The surface that the binder covered was a mixed one: a stretch of helix with charged, polar and greasy side chains, bordered by strand and loop residues. It belonged to a histidine triad nucleotide-binding protein from Chloroflexota, of which the sequence shown may be one domain. The binder was a nanobody, a single antibody domain that reaches its target mainly through three loops, CDR1 to CDR3.

Target sequence: MEKSCVFCSIVADEEKSEIIGRGDGCIAIKDLFPVAKIHILIIPREHLLYLSDLDKQNMFVVKCMYELAVEIAKGYGLDQSGYRLVINQKDHAGQQVPHLHLHLIGGETLGVMA
Starting nanobody: QVQLVESGGGLVQAGGSLRLSCAASGSISSYNFTGWYRQAPGKQRELVATISSSGLTIYADSVKGRFTISRDNAKNTVYLQMNSLKPEDTAVYYCRHRDFGSKGSATYWGQGTQVTVSS

Structure prediction before any mutation:
């Protein structure tokens, strides 16, 4: 069902990818085209497209993504310098991969929000 | 209060290996990060590697694949295995411990350990 999804391919063979961290239902990887010195993607293992697809049964993936983001941010010292968490949804937000993912961005002064 | 005891530095030829250790004692919270930053003359102190109490590891790009950080929870000691050392790795290496307790976070630094890699 998710044959052409790049994130599903990474989840399917985690040992062949550079995984920064793992949680109960999610993984973290570096963004290939970072917009700041630190740019991490945190991705549910399940192929979910949008936040609107979340329900009581799969809401735990959001907990996973935020817990992992907070831990990684502490490891990089971003809890002291600051960081931004972003989830882009659909065309107006510029979502480029149709698989829910959380951006952790920091390590320098970031631009405006929109 | 946390006290840090560092060891393992020295002089080594390029391509060689060293192992640093950082033993923490005192009032250590169950949630912490321990690792190393390094500072070469004229440069800013930079992250080398750190490991959380849960085992999450973060490496600087410049050392990934050559350095391995690990922890021994029974001894409250973190180790940095440095392989394939390059002259560019020459620096003072500072153990950094971040402790996340009920009264907030605290940062502790070791005194520093010289690592010199000769060509």

Residues are numbered sequentially along each chain as shown. Every structure here, and every effect on binding, was computed by a structure prediction model that scored the interface; nothing was measured.

In the starting model, the nanobody's CDR1 placed Phe33 against target residues Glu71, Lys74 and Gly75, with Tyr31 beside Lys74. In CDR2, Ser52 and Ser54 hydrogen-bonded to target Glu71, Leu56 lay against the same glutamate, Thr50 met Gly75, and Ile58 touched Ile72, Gly75 and Tyr76. Two framework residues of the nanobody added charge pairs: Asp61 with target Lys30, and Lys64 with target Glu18, although Lys64 also sat near the like-charged Lys30. From CDR3, Arg98 paired with target Asp79 and touched Gln80, Arg96 hydrogen-bonded to Gln80, and Phe100 rested on Lys74. This design was the first baseline.

The first mutant combined Y31S in CDR1 with F100L in CDR3. The pair was strongly disfavored by the calculation, and the baseline stayed as it was. Both original side chains had rested on target Lys74. The model gave no reliable placement for the mutant, so its new contacts could not be read. Both replacements removed an aromatic ring, which may have weakened the cover over the lysine.

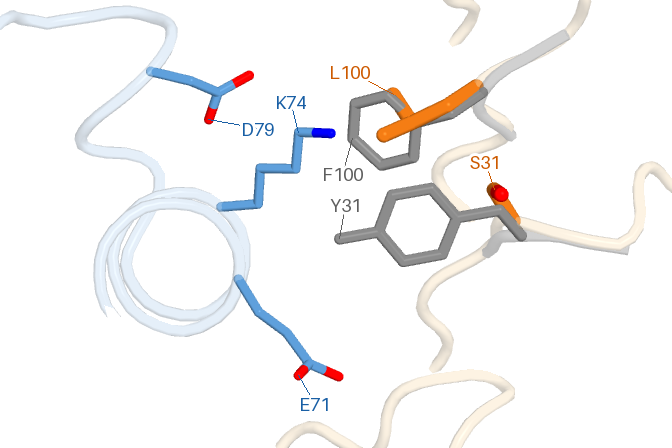
Y31S and F100L laid onto the earlier design's pose, with the old side chains in gray, the new ones in orange and target residues Glu71, Lys74 and Asp79 in blue. Throughout, dashed lines are the polar contacts of just the one model drawn; some don't hold up in repeat predictions, and the text doesn't count them.

The next mutant carried two CDR1 replacements, Y31I and F33W. Together they were predicted to be beneficial, and the mutant became the new baseline. Ile31 made only slight contact with target Lys74, less than Tyr31 had. Trp33 kept Phe33's contacts with Glu71, Lys74 and Gly75, and its side chain added a hydrogen bond to the backbone of Glu71. That bond, which phenylalanine cannot make, probably helped, even though Thr50's contact with Gly75 and Arg96's hydrogen bond to Gln80 were lost.

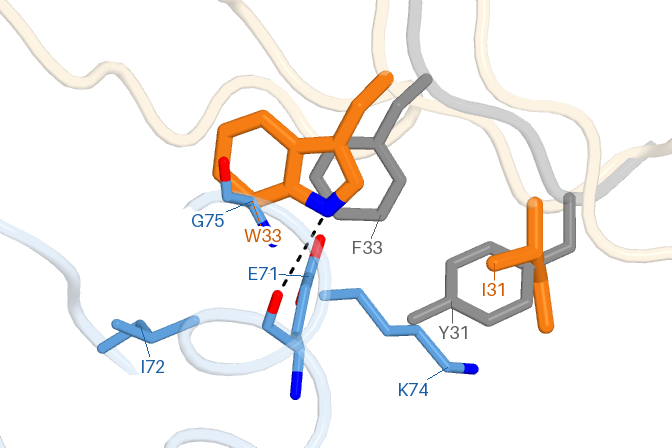
F33W and Y31I beside target residues Glu71, Ile72, Lys74 and Gly75.

Three replacements came together in the following mutant: I31N, I58F and F100L. The calculation strongly disfavored the set, so the baseline was kept. There, Ile58 in CDR2 had touched target Gly75 and Tyr76, Phe100 had covered Lys74, and Ile31 had contributed little. The mutant had no dependable modelled pose. Phenylalanine is as greasy as isoleucine but larger, so a problem of fit at position 58 is possible, though the other two edits could equally have been responsible.

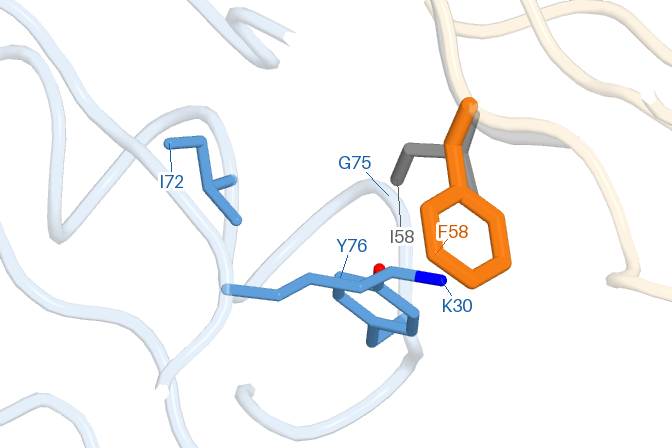
I58F laid onto the earlier design's pose, near target residues Lys30, Ile72, Gly75 and Tyr76.

Y59F in CDR2 was then paired with F100T in CDR3. This mutant was predicted to be strongly deleterious and was not carried forward. Residue 59 met target Lys30 only lightly, before and after. Thr100 still touched Lys74, and its backbone gained a hydrogen bond to that lysine. The extra bond evidently did not rescue the mutant; the loss of the aromatic ring at position 100 may have cost more.

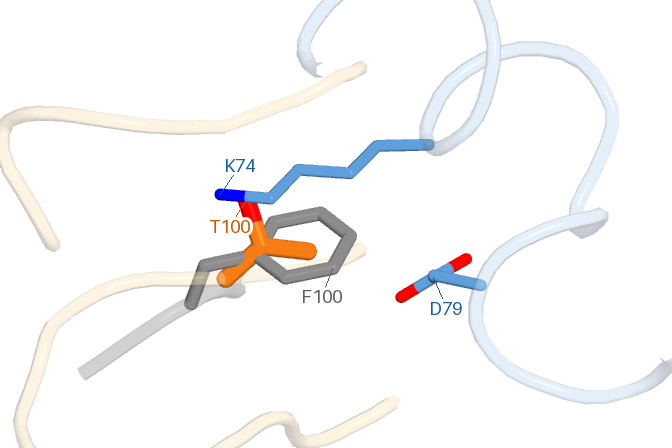
F100T beside target residues Lys74 and Asp79.

Another mutant changed CDR2 twice, with S52R and T57I. The calculation disfavored it by a large margin, and the baseline stood. Ser52 had hydrogen-bonded to target Glu71, while Thr57 had only grazed Ile20. No trustworthy pose emerged for the mutant. Arginine's positive charge should have suited Glu71, so charge alone does not explain the result; its much greater bulk may.

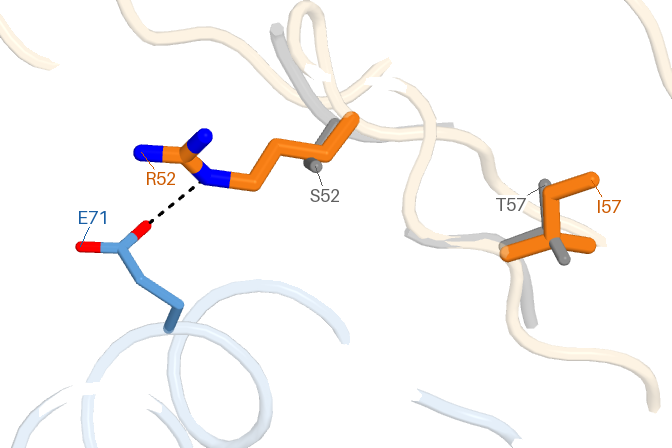
S52R and T57I, with target residue Glu71.

I31D in CDR1 and R98S in CDR3 were tried together. They were predicted to be neutral, and the baseline was left unchanged. Asp31 formed a salt bridge with target Lys74, whereas Ser98 lost Arg98's salt bridge with Asp79 and its contact with Gln80. One charge pair had been exchanged for another, which may be why the result was nearly level. Small gains appeared elsewhere too, including contact between the nanobody's Leu47 and target Tyr76.

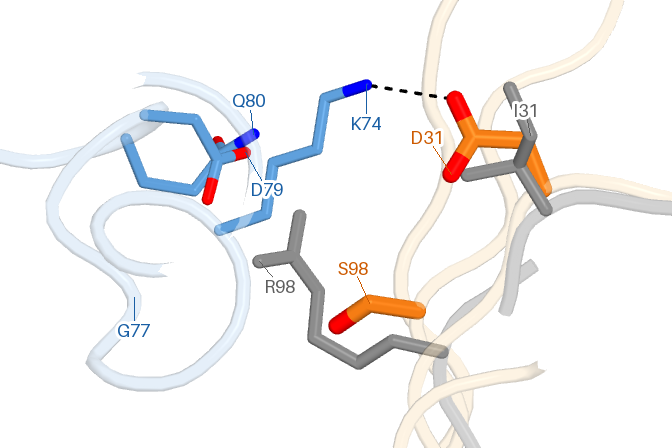
R98S and I31D beside target residues Lys74, Gly77, Asp79 and Gln80.

The next mutant held L56I and T57R in CDR2 and T107D in CDR3. The trio was favored by the calculation and became the new baseline. Ile56 kept Leu56's contacts with target Gly21, Glu71 and Ile72 and added one with Ile20. Arg57 still only brushed Ile20, and Asp107 came lightly against Gln80. The clearest change was the wider greasy contact at position 56, but no mutant isolated it, so the gain belongs to the set.

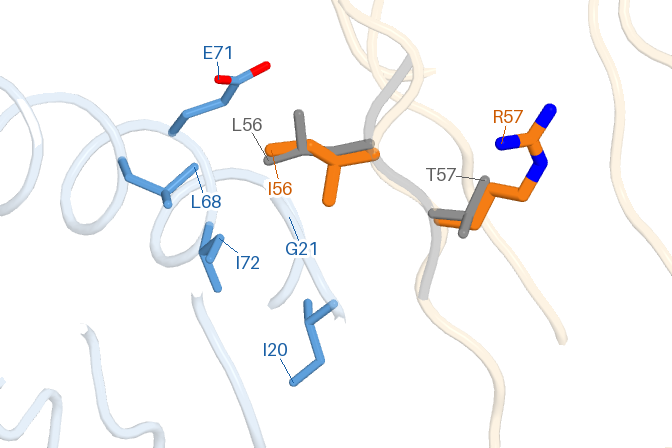
L56I and T57R beside target residues Ile20, Gly21, Leu68, Glu71 and Ile72.

W33F, S54T and R57I made up the following mutant. It was strongly disfavored, and the baseline remained in place. Phe33 still lay against target Lys74 and Gly75 but lost both its contact with Glu71 and the side-chain hydrogen bond to that residue's backbone. Thr54 kept Ser54's hydrogen bond to Glu71. Ile56 also lost touch with Ile20 and Gly21. The missing tryptophan bond probably contributed.

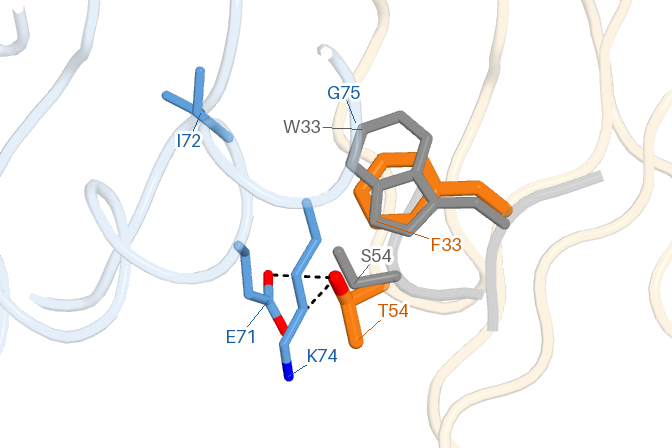
W33F and S54T beside target residues Glu71, Ile72, Lys74 and Gly75.

W33F and R57I were also combined without any change at position 54. This mutant too was predicted to be strongly deleterious, and the baseline did not change. S54T was therefore not needed for a large loss, but W33F and R57I remained unseparated. The model offered no reliable pose this time. As before, phenylalanine could not replace the hydrogen bond that Trp33 had made to the backbone of target Glu71.

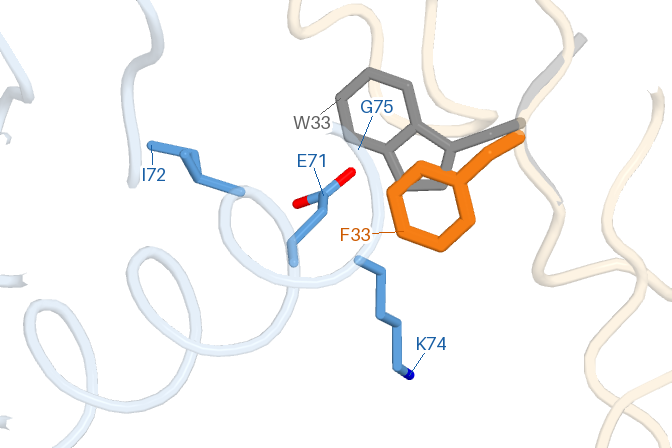
W33F laid onto the earlier design's pose, near target residues Glu71, Ile72, Lys74 and Gly75.

I58V was joined with F100W in the next mutant. The calculation disfavored the pair, though less severely than many others, and the baseline was retained. Val58 still touched target Gly75 and Tyr76, and Trp100 still lay on Lys74. Lys64 lost its close contact with Glu18 but kept its salt bridge there. Valine is smaller than isoleucine and tryptophan larger than phenylalanine, so a poorer fit at either site is plausible.

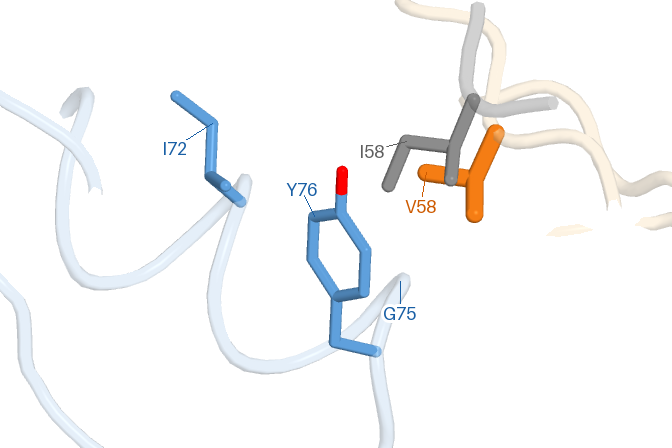
I58V beside target residues Ile72, Gly75 and Tyr76.

A further mutant carried R57W in CDR2 and R96S in CDR3. It was predicted to be strongly deleterious, and the baseline held. Trp57 gained contacts with target Glu18, Ile19 and Ile20, plus a hydrogen bond between its backbone and that of Ile20. Ser96 lost Arg96's light touch on Gln80, while Asp107 gained a hydrogen bond to the same residue. The listed contacts mostly improved, so they do not explain the poor result.

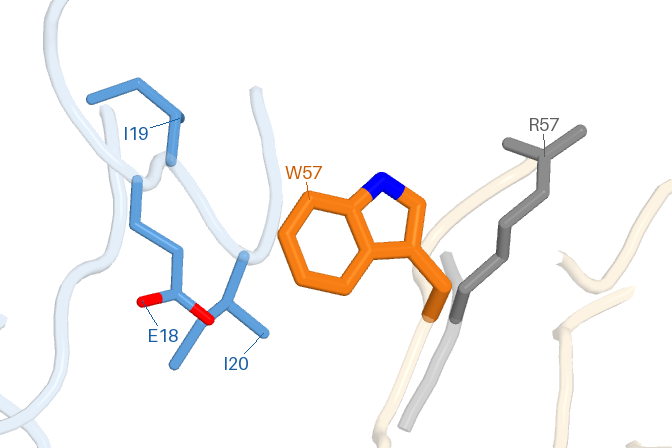
R57W beside target residues Glu18, Ile19 and Ile20.

Y59I, R98S and F100D came together in the following mutant. The calculation strongly disfavored them, leaving the baseline as it was. Asp100 formed a salt bridge with target Lys74, but Ser98 gave up Arg98's salt bridge with Asp79, its side-chain hydrogen bond to the backbone of Lys74 and its contact with Gln80. Ile59 lost a slight contact with Lys30. The new charge pair probably did not repay these combined losses.

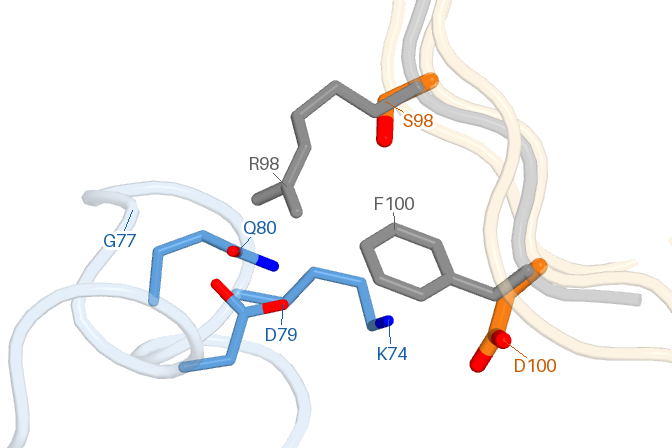
R98S and F100D beside target residues Lys74, Gly77, Asp79 and Gln80.

T50S in CDR2 was then combined with F100I in CDR3. The mutant was predicted to be strongly deleterious, and the baseline survived. Ser50 lost Thr50's already faint contact with target Gly75. Ile100 still covered Lys74, but without an aromatic ring, whose face can interact favorably with a positive charge. That difference may have mattered, although the edit at position 50 was not tested separately.

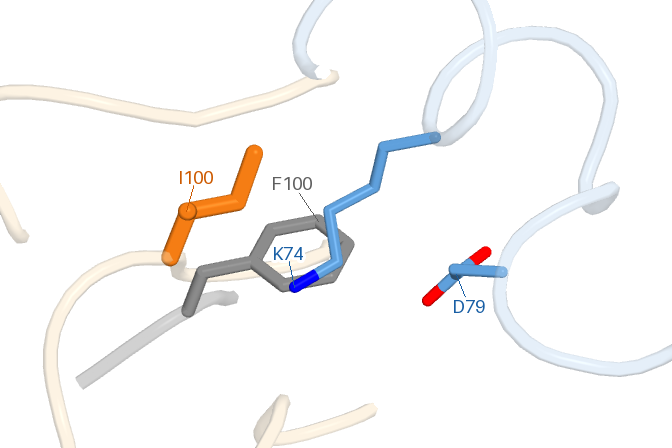
F100I beside target residues Lys74 and Asp79.

The next mutant contained I31L, S54R and I58Y. It was disfavored by a wide margin, so the baseline was kept. Leu31 now touched target Glu71, and Arg54 replaced Ser54's hydrogen bond to that glutamate with a salt bridge. Tyr58 kept Tyr76 but lost Gly75. Meanwhile, the framework salt bridges from Asp61 to Lys30 and from Lys64 to Glu18 both disappeared. One new charge pair probably could not make up for two lost ones.

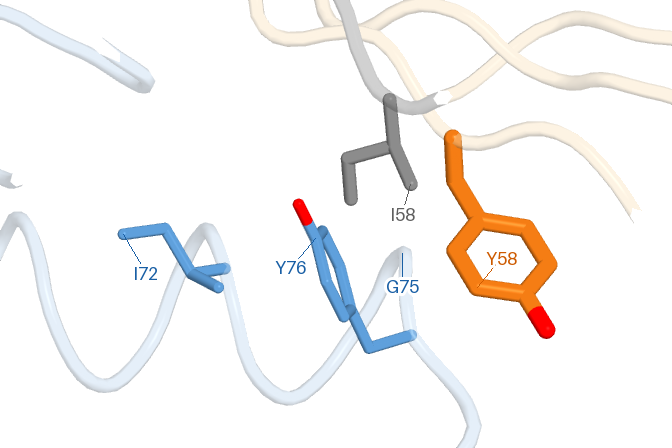
I58Y beside target residues Ile72, Gly75 and Tyr76.

T50S returned alongside S54W, both in CDR2. This pair was predicted to be strongly deleterious, and the baseline stayed. Ser50 met target Gly75 as lightly as Thr50 had. Trp54 lay against Glu71 but lost Ser54's hydrogen bond to it, and Ser52's bond to Glu71 vanished as well, while Trp33 gained one. A bulky, mostly greasy side chain was probably a poor substitute for a small polar one beside this charged residue.

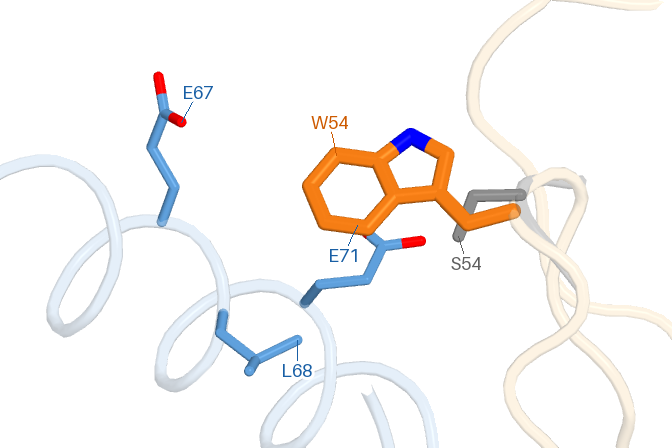
S54W beside target residues Glu67, Leu68 and Glu71.

I56L in CDR2 and R98V in CDR3 formed the next mutant. The calculation strongly disfavored it, and the baseline was unchanged. Ile56 had touched target Ile20, Gly21, Glu71 and Ile72; Arg98 had bonded to the backbone of Lys74 and paired with Asp79. The mutant's own pose was not dependable. Valine carries no charge to pair with Asp79, a likely handicap, but the effect of I56L could not be separated from it.

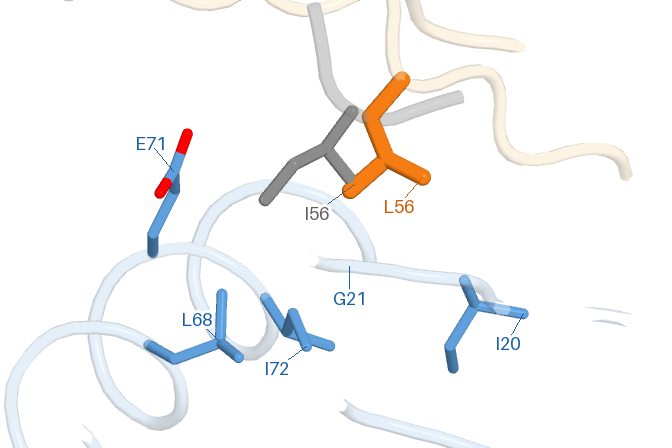
I56L beside target residues Ile20, Gly21, Leu68, Glu71 and Ile72.

N32Y in CDR1 was tried with I58L in CDR2. The two were predicted to be beneficial together, and the mutant became the new baseline. Neither Asn32 nor Tyr32 held a lasting contact with the target. Leu58 kept Ile58's contacts with target Gly75 and Tyr76, Leu47 gained contact with Tyr76, and Ile56 lost Ile72. Leucine preserved the greasy character of position 58, but the contacts do not show which edit helped.

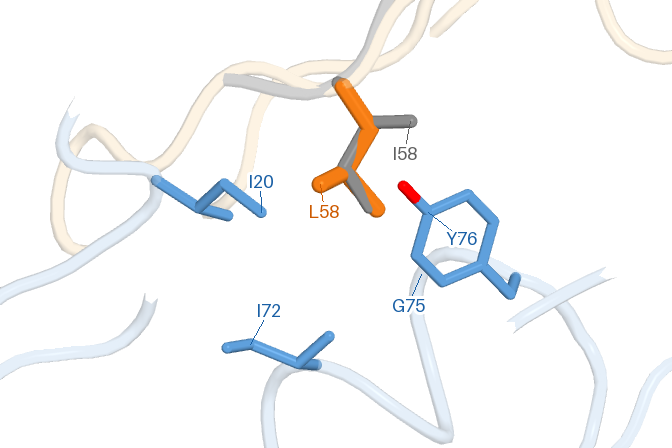
I58L beside target residues Ile20, Ile72, Gly75 and Tyr76.

The following mutant brought together L58D, R98G and D107L. It was strongly disfavored by the calculation, and the baseline was not replaced. Leu58 had lain against target Gly75 and Tyr76, Arg98 had paired with Asp79, and Asp107 had only skimmed Gln80. No reliable pose was found. Placing a negative charge where a greasy side chain had been was probably costly, as was removing the arginine's charge.

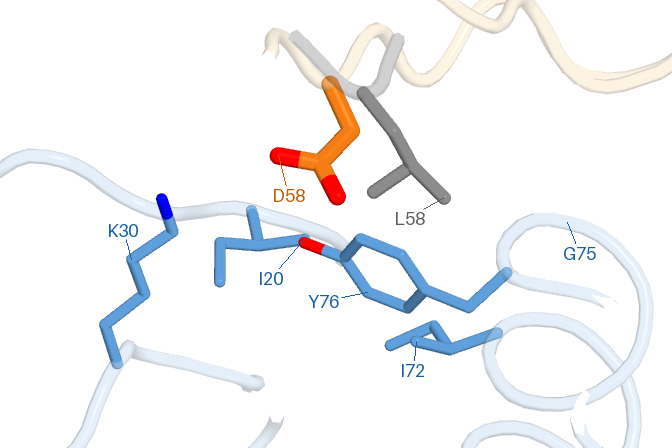
L58D laid onto the earlier design's pose, near target residues Ile20, Lys30, Ile72, Gly75 and Tyr76.

L58K was paired with D107N. This mutant was likewise predicted to be strongly deleterious, and the baseline was retained. The model again failed to settle on a trustworthy pose. Lysine is long but charged, so it probably could not replace Leu58's greasy contact with target Gly75 and Tyr76. Asp107 had touched Gln80 only slightly, and its replacement was not tested alone.

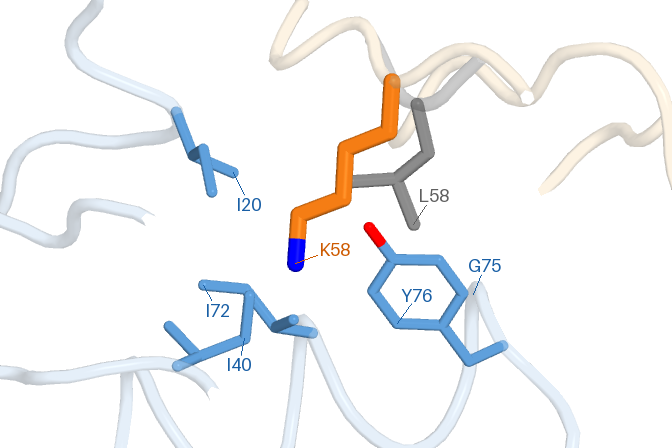
L58K laid onto the earlier design's pose, near target residues Ile20, Ile40, Ile72, Gly75 and Tyr76.

The best design overall was therefore the mutant that introduced N32Y and I58L, which also carried Y31I, F33W, L56I, T57R and T107D. The calculation favored it over the starting nanobody by a large margin, with a confidently modelled interface.

Final nanobody: QVQLVESGGGLVQAGGSLRLSCAASGSISSIYWTGWYRQAPGKQRELVATISSSGIRLYADSVKGRFTISRDNAKNTVYLQMNSLKPEDTAVYYCRHRDFGSKGSADYWGQGTQVTVSS

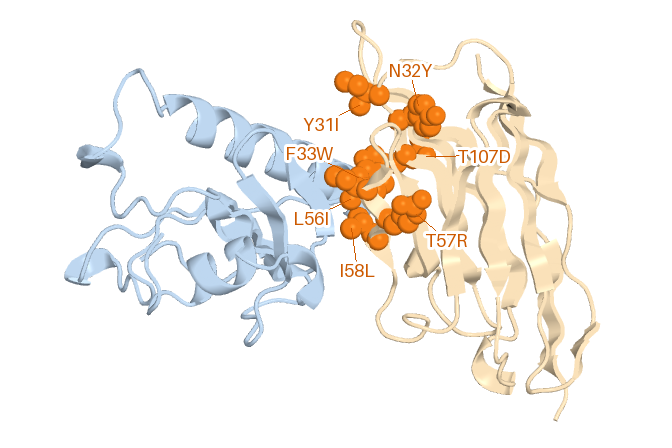
The whole final complex, with the target in pale blue, the binder in pale orange and the side chains that differ from the start as orange spheres.

Taken together, the predictions favored a nanobody with a greasy center, small polar groups beside it and charge pairs around the rim. At position 33, they favored tryptophan, which covered target Glu71, Lys74 and Gly75 and bonded to the Glu71 backbone; both returns to phenylalanine fared badly, though always alongside R57I. Position 58, facing Gly75 and Tyr76, appeared to want a mid-sized greasy side chain. Leucine was in the best design, and mutants with valine, phenylalanine, tyrosine, aspartate or lysine there all did worse. Isoleucine at position 56 suited the patch around Ile20, Gly21 and Glu71, but its advantage over leucine was never isolated.

Beside target Glu71, the predictions favored keeping serine at 52 and 54, where the larger replacements arginine and tryptophan appeared only in losing mutants. Phenylalanine at position 100 was the safest cover for Lys74: every mutant that changed it lost, including the one with tryptophan, though each carried other edits. Asp61 and Lys64 were never replaced, but their pairings with Lys30 and Glu18 looked worth preserving. Arg98 suited Asp79, yet its role is less certain, because R98S was neutral when I31D supplied another charge pair.

The main things to avoid were charge at position 58, bulk at 52 and 54, and trust in any single new contact. Several mutants gained a hydrogen bond or salt bridge and were still predicted to bind far less well.